Researcher: The binder covers a patch of helices and loops on a glutaredoxin domain-containing protein from Ranunculales, where hydrophobic side chains lie among arginines and lysines.

The target is MKCPPGGENSVVIYTTTLRGIRKTFEECNVVRSVIESHDIRVIERDISMDSGYREELRLLMGKKEVRLPLVFVKGRLIGGSDEVVKLEEEGKLDTLFVDIPNSVALFAVNQHNLILLTF

The starting design, a helical minibinder, is PPTRRELLFREVIKFLQISIDVVAEGQDDDLVRRFRRMLERADIENVDEEDLELVERFFERYSDQFDEETAEKVLEFFRELIGN

Here is the predicted structure of the unmutated complex.
């Protein structure tokens, strides 16, 4: 099973911010909104910002044409916007996110550690 | 260093490359193959009417997936390149 580099303990989403591809852009926004509502560590890879992410995704999927968005959870491909929305509606995303660090917890740990160290 | 026109051309080609990747999944017909070949061989100095026709047909086939203003700006850019 192929894993996005560095994604073994996080959610990795592949998106585009190109507004001209309107349907895809809107679906990326939906996925981002849903995933971010769970307050967990998310790595977003915008293929319009770095050609390396486009090639990385082609290698992960084994094909040239790959619909966006795509979501990987701890290295496992979950799917795109339809799949993420379905899992959210069924209340199953939290189960998939077990043991993934909280995005606020990483930020809060840094702030908390700084306060403790300064005292 | 590349000119402003060359930079815009590169950005338009990148937009079109990403576009076909995301809208044409599972499609392998004459239009998709010709469009992809055009993008691979893209040369700002050699854009012709066949290239413009391919871009027009691409946006016509996938019109519901694109912002209309963006599609028109890309077509206008290709028309300007041919007029040189």
């Amino acid at each position: 099973m192929k894993c996005p580099p560095g994604g073994e303990n996080s959610v990795v989403i592949y998106t585009t911010t190109l507004r001209g591809i309107r349907k895809t852009f809107e679906e990326c926004n939906v996925v981002r909104s849903v995933i971010e509502s769970h307050d967990i560590r998310v790595i977003e890879r915008d293929i319009s910002m770095d050609s390396g992410y486009r090639e990385e995704l082609r290698l992960l999927m084994g094909k040239k044409e790959v619909r966006l968005p795509l979501v990987f959870v701890k290295g496992r491909l979950i799917g795109g916007s339809d799949e993420v929305v379905k899992l959210e509606e069924e209340g199953k995303l939290d189960t998939l996110f077990v043991d993934i660090p909280n995005s606020v917890a990483l930020f809060a740990v840094n702030q908390h550690n700084l306060i403790l160290l300064t005292f | 260093p590349p000119t402003r026109r060359e930079l815009l051309f590169r950005e338009v080609i990148k937009f079109l490359q990403i576009s076909i990747d995301v809208v044409a999944e599972g499609q392998d017909d004459d239009l998709v193959r010709r469009f992809r070949r055009m993008l691979e061989r893209a040369d700002i100095e050699n854009v012709d009417e066949e290239d413009l026709e391919l871009v027009e047909r691409f946006f016509e086939r996938y019109s519901d997936q694109f912002d209309e203003e963006t599609a028109e700006k890309v077509l206008e850019f290709f028309r300007e390149l041919i007029g040189n």

Modeller: All structures and outcomes here are computed predictions, which real binding may not follow. The binder's first helix lays Phe15, Ile18 and Val22 against the target, while the stretch from Gln65 to Asp67 hydrogen-bonds to the backbone of target Gly20, Arg22 and Lys23.

Researcher: What happens with phenylalanine in place of Val22, in the first helix, and tyrosine in place of loop residue Phe66?

Modeller: The variant scores below the start and has no reliable pose. Val22 rests against target Thr24 and Leu68, and Phe66 against target Ile21. Either larger side chain might crowd these contacts.

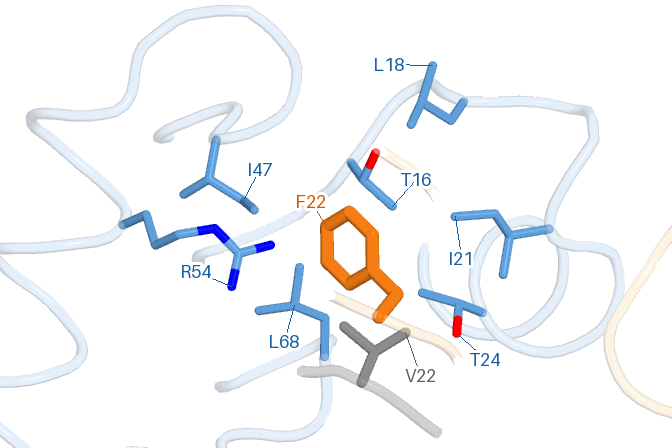
Phenylalanine in place of binder Val22 near target Thr24 and Leu68, with the old side chain gray, the new one orange and target residues blue. Each close-up shows one of several predicted models, with close polar atoms joined by dashes; the description keeps to bonds found in a majority of the models.

Researcher: And valine in place of Ile20, glutamate in place of Gln65 and alanine in place of Thr70, in the first, third and fourth helices?

Modeller: Predicted affinity increases greatly, making this the best design so far. Glu65 keeps the backbone hydrogen bonds to target Arg22 and Lys23 and adds a salt bridge to target Arg67. Position 20 still only grazes target Glu65, and Ala70 eases off target Gly20. The salt bridge is a plausible cause, though the mutations come together.

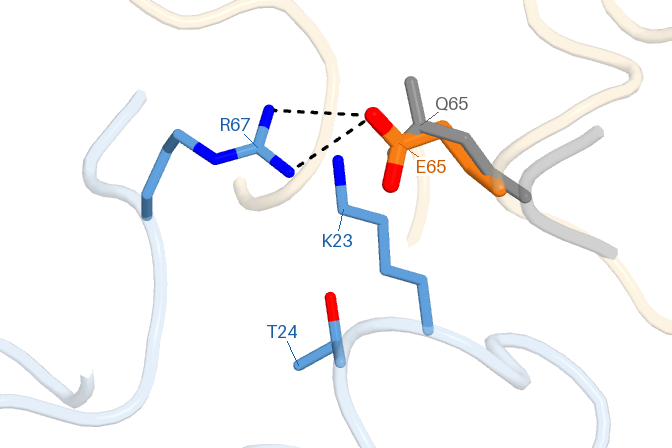
Glutamate in place of binder Gln65, with target Lys23 and Arg67.

Researcher: Building on that, what about arginine in place of first-helix Lys14 and aspartate in place of Glu25, in the following loop?

Modeller: It scores far below, and its placement is uncertain. Lys14 hydrogen-bonds to the backbone of target Ser48, while Glu25 pairs with target Lys63 and lies against Arg67. Aspartate keeps the charge but may lack the reach.

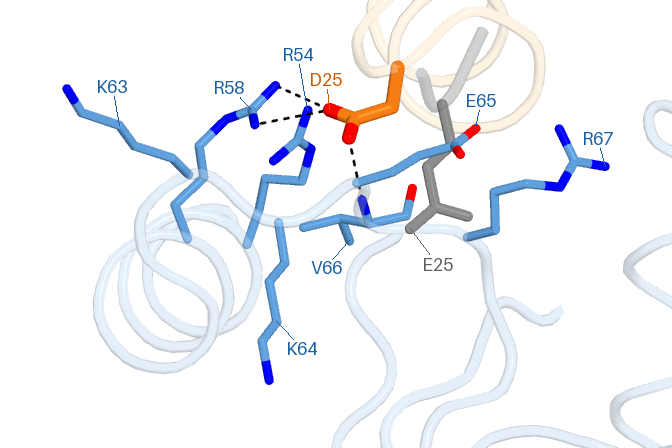
Aspartate in place of binder Glu25, near target Lys63 and Arg67.

Researcher: Alanine in place of Val22, with serine in place of second-helix Glu40?

Modeller: Predicted affinity decreases sharply, with no dependable pose. Glu40 has no lasting target contact, so I suspect position 22, where alanine would fill less space beside target Thr24 and Leu68.

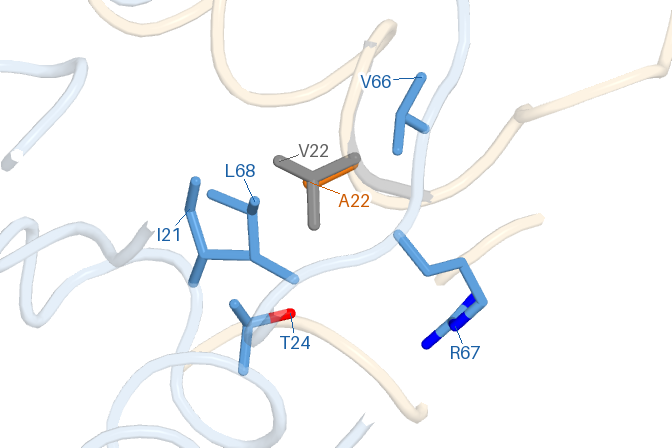
Alanine in place of binder Val22, overlaid on the earlier pose near target Thr24 and Leu68.

Researcher: How about alanine in place of Gln17 and threonine in place of Val23, both in the first helix?

Modeller: This scores above the best design so far and replaces it. Position 17 brushes target Arg54 either way. Val23 only skims target Ile21 and Arg67, whereas Thr23 forms a backbone hydrogen bond with Arg67. Binder Val22 also shifts from target Thr24 to Ile21. Either mutation could be responsible.

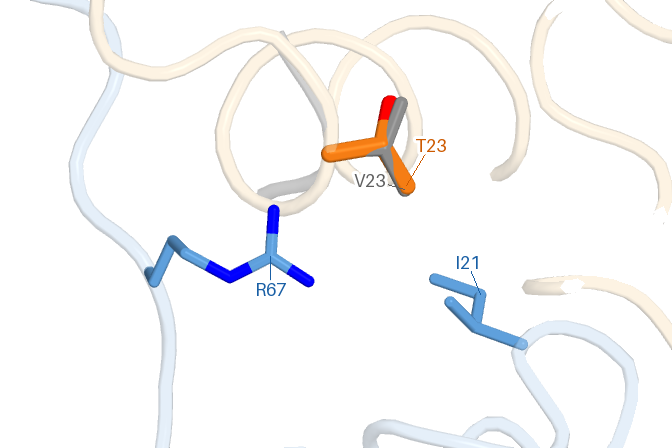
Threonine in place of binder Val23, with target Ile21 and Arg67.

Researcher: Methionine in place of Glu25, plus asparagine in place of third-helix Asp64?

Modeller: That variant scores far below and cannot be placed with confidence. Methionine cannot keep Glu25's salt bridge to target Lys63, and Asp64 sits just within reach of target Lys23. Removing negative charges probably suits this basic surface poorly.

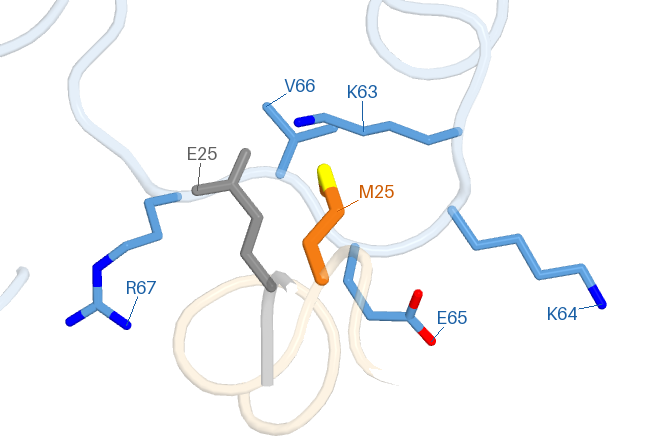
Methionine in place of binder Glu25, overlaid on the earlier pose near target Lys63 and Arg67.

Researcher: What does arginine in place of the binder's Glu65 do alone?

Modeller: It brings a large decrease in predicted affinity, and no trustworthy pose. The partner of target Arg67 becomes positive, so repulsion likely replaces attraction.

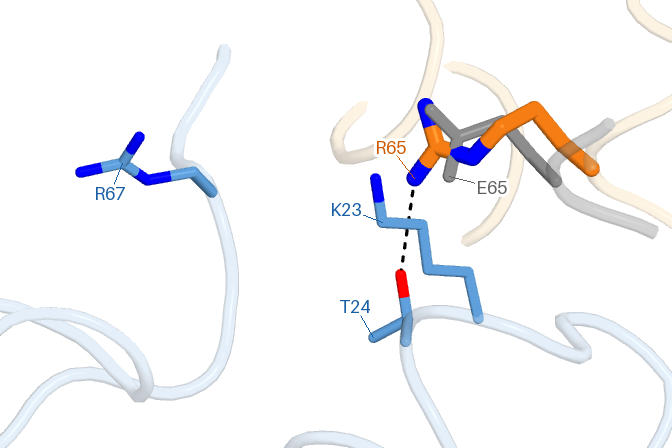
Arginine in place of binder Glu65, near target Lys23 and Arg67.

Researcher: And methionine in place of Asp21, in the first helix?

Modeller: Predicted affinity increases, and the mutation is kept. Asp21 forms salt bridges with target Arg54 and Arg58. Methionine instead nestles against those arginines and target Ile47 and Leu57, retaining the backbone hydrogen bond to target Val66. Arginine has a hydrocarbon stem, and nonpolar packing here seems worth more than charge pairing.

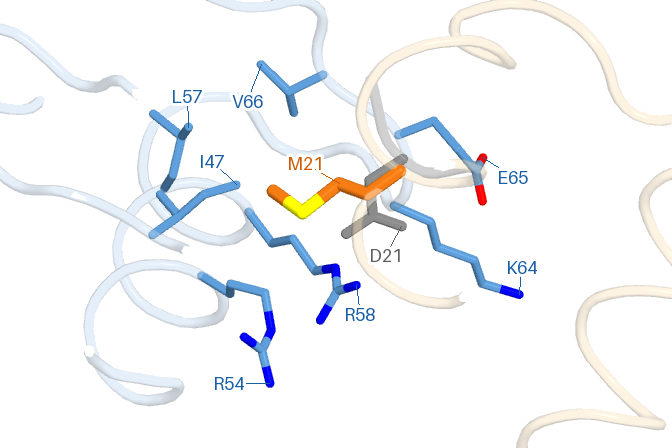
Methionine in place of binder Asp21, among target Ile47, Arg54, Leu57 and Arg58.

Researcher: Glutamine in place of the binder's Val20?

Modeller: It scores far below the best design so far. Glutamine turns a glancing contact with target Glu65 into a hydrogen bond, but the pose shifts. Binder Ile18 leaves target Arg54, Thr23 loses its bond to target Arg67, and Glu25 stops packing against target Lys63. The new bond apparently costs more than it supplies.

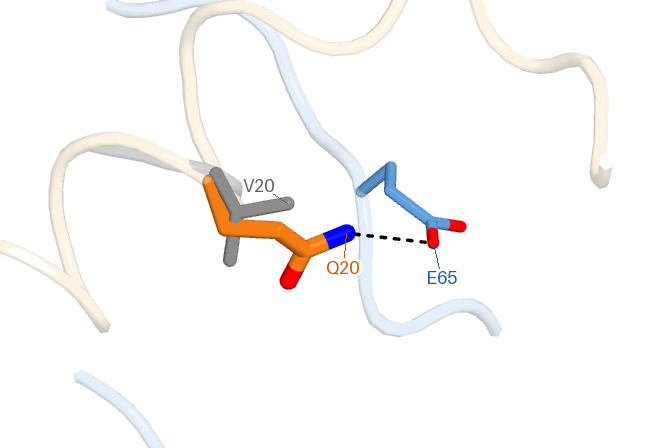
Glutamine in place of binder Val20, beside target Glu65.

Researcher: What if glutamine returns in place of the binder's Glu65?

Modeller: Predicted affinity decreases. Glutamine keeps the backbone bonds and leans on target Lys23, but the salt bridge to target Arg67 goes, as do hydrogen bonds from binder Thr23 and Asp64. Since the side chains are similar in size, this suggests the charge itself matters.

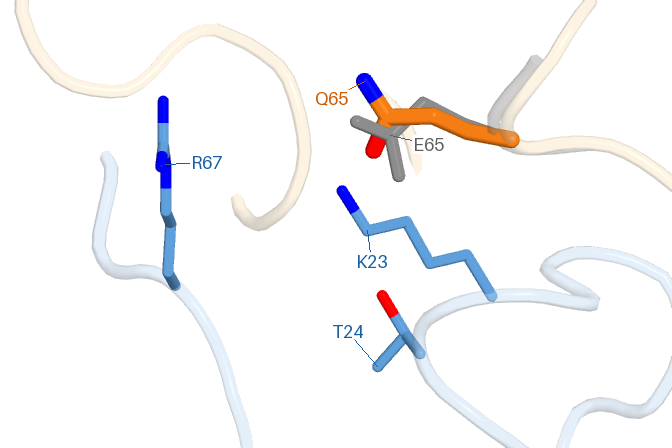
Glutamine in place of binder Glu65, with target Lys23 and Arg67.

Researcher: Methionine in place of Val22, together with leucine in place of the binder's Glu65?

Modeller: The pair scores far below, leaving the pose unresolved. Leucine cannot form the salt bridge to target Arg67, and methionine may be too long for valine's spot against target Ile21 and Leu68.

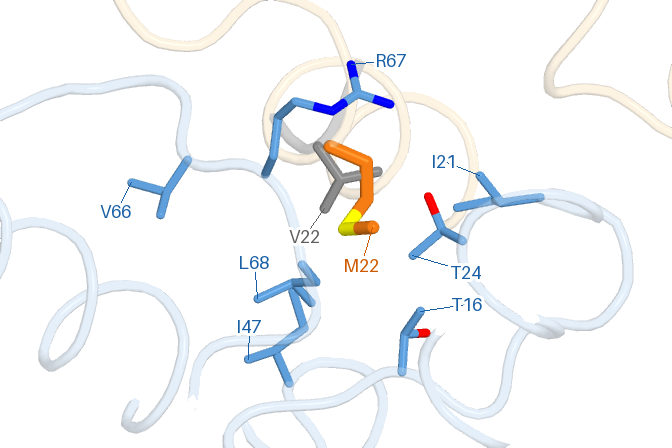
Methionine in place of binder Val22, overlaid on the earlier pose near target Ile21 and Leu68.

Researcher: Methionine in place of second-helix Val32 and valine in place of fourth-helix Ala71?

Modeller: Predicted affinity increases, giving a new best design so far. Neither position touches the target consistently, before or after, so direct contacts don't explain it. Elsewhere, binder Phe15 gains packing with target Leu18, Glu25 a salt bridge with target Arg67, and Gly26 a backbone hydrogen bond with target Glu65. Contacts from binder Met21 to Ile47, Thr23 to Arg67 and Glu25 to Lys63 lapse.

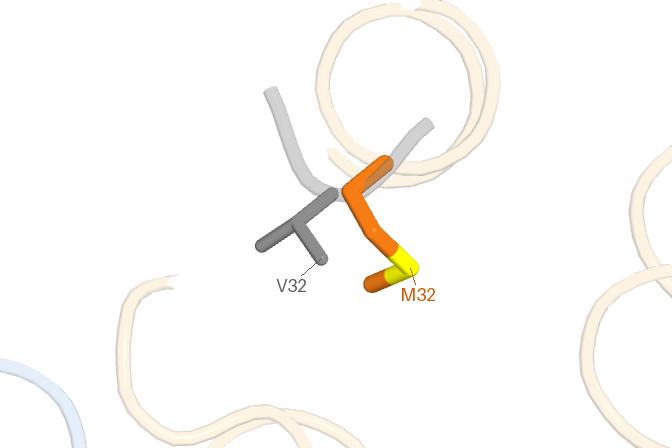
Methionine in place of binder Val32, with no target residue near enough to draw.

Researcher: Lysine in place of Met21, tyrosine in place of loop residue Ala24 and asparagine in place of Phe66?

Modeller: These score far below, without a credible pose. Lysine would bring positive charge to target Arg54 and Arg58, tyrosine adds bulk near target Glu65, and asparagine removes the ring that covers target Ile21. Any could contribute.

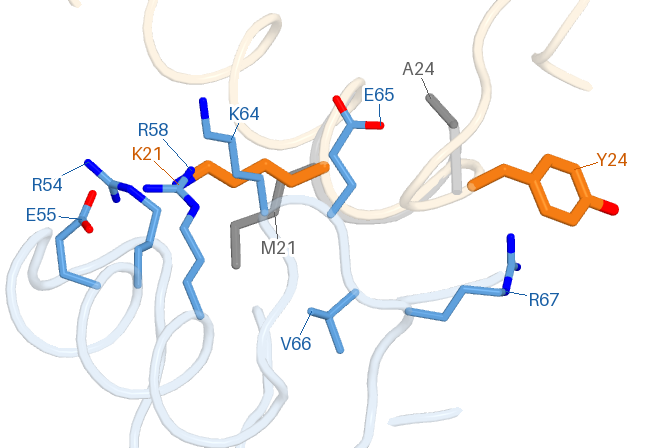
Lysine in place of binder Met21 and tyrosine in place of Ala24, overlaid on the earlier pose near target Arg54, Arg58 and Glu65.

Researcher: Leucine in place of Lys14 and tryptophan in place of Asp64?

Modeller: Predicted affinity decreases steeply. Leucine lacks the amine to hydrogen-bond with target Ser48, and tryptophan only brushes target Arg22 and Lys23. Some packing appears elsewhere, but binder Phe15, Ile18 and Met21 lose touch with target Leu18, Arg54 and Arg58, respectively.

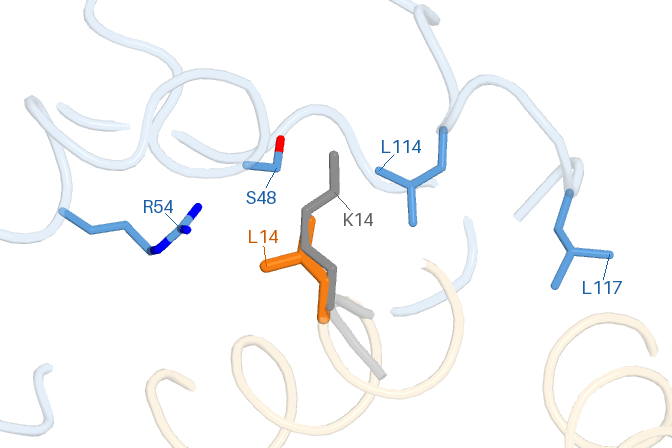
Leucine in place of binder Lys14, near target Ser48, Arg54 and Leu114.

Researcher: Glutamine in place of Ala24, with aspartate in place of Glu25?

Modeller: The variant scores below the best design so far. Gln24 makes fuller contact with target Glu65, but Asp25 hardly reaches target Arg67 and the salt bridge disappears, again suggesting that length matters. Binder Thr23 regains its hydrogen bond, while Lys14 and Gly26 lose theirs.

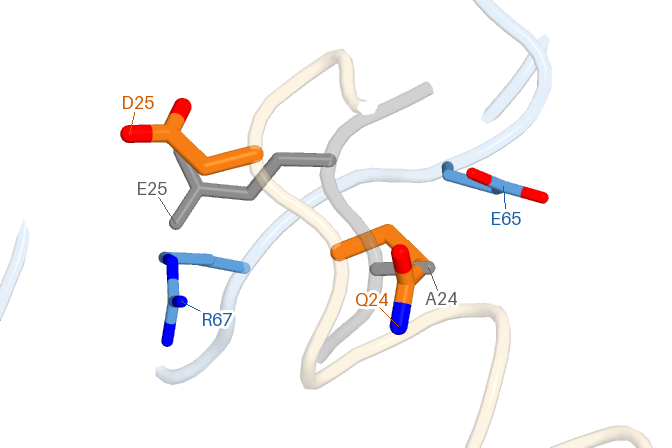
Glutamine in place of binder Ala24 and aspartate in place of Glu25, with target Glu65 and Arg67.

Researcher: Lysine in place of second-helix Arg36 and arginine in place of fourth-helix Val74?

Modeller: There is a large decrease in predicted affinity. Lys36 preserves the salt bridge to target Glu65, but Arg74 abandons valine's packing against target Phe119, perhaps the costlier change. Despite new contacts elsewhere, binder Phe15 leaves target Leu18 and Ile21, and Glu25 loses its salt bridge.

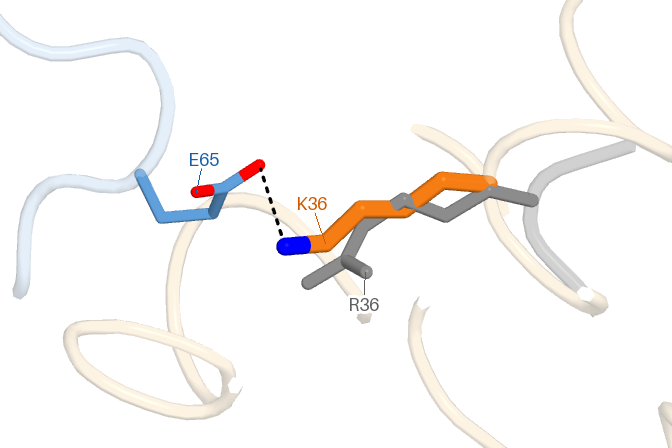
Lysine in place of binder Arg36, beside target Glu65.

Researcher: Which design comes out best overall?

Modeller: The one carrying Ala17, Val20, Met21, Thr23, Met32, Glu65, Ala70 and Val71. It scores far above the start, with a confidently predicted interface.

Its sequence is PPTRRELLFREVIKFLAISVMVTAEGQDDDLMRRFRRMLERADIENVDEEDLELVERFFERYSDEFDEEAVEKVLEFFRELIGN

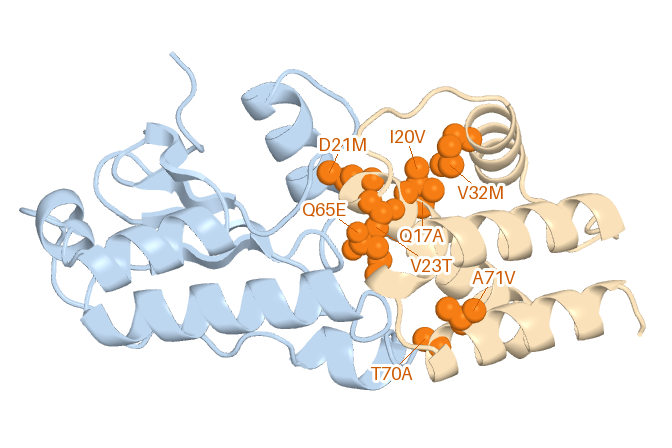
The final complex, with the target pale blue, the binder pale orange and side chains that differ from the start as orange spheres.

Researcher: So what does this target want from a binder?

Modeller: The predictions favor a hydrophobic face with well-placed acids. Binder Phe15, Ile18, Val22 and Phe66 cover target Leu18, Ile21, Ile47 and Leu68, while Val12, Phe15 and Val74 meet target Phe119. Methionine at binder position 21 does better than aspartate against target Arg54 and Arg58.

Glutamates at binder positions 25 and 65 pair with target Arg67, with the firmest evidence at 65. Binder Lys14 bonds to target Ser48, and Arg36 to target Glu65. Backbone hydrogen bonds from binder positions 21, 65 and 67 complete the interface.

The predictions argue against neutralizing or reversing the charge at binder position 65, and against glutamine at 20. More tentatively, since these mutations come with others, they disfavor resizing Val22, shortening or neutralizing Glu25, replacing Lys14 or Phe66, and putting positive charge at 21 or 74.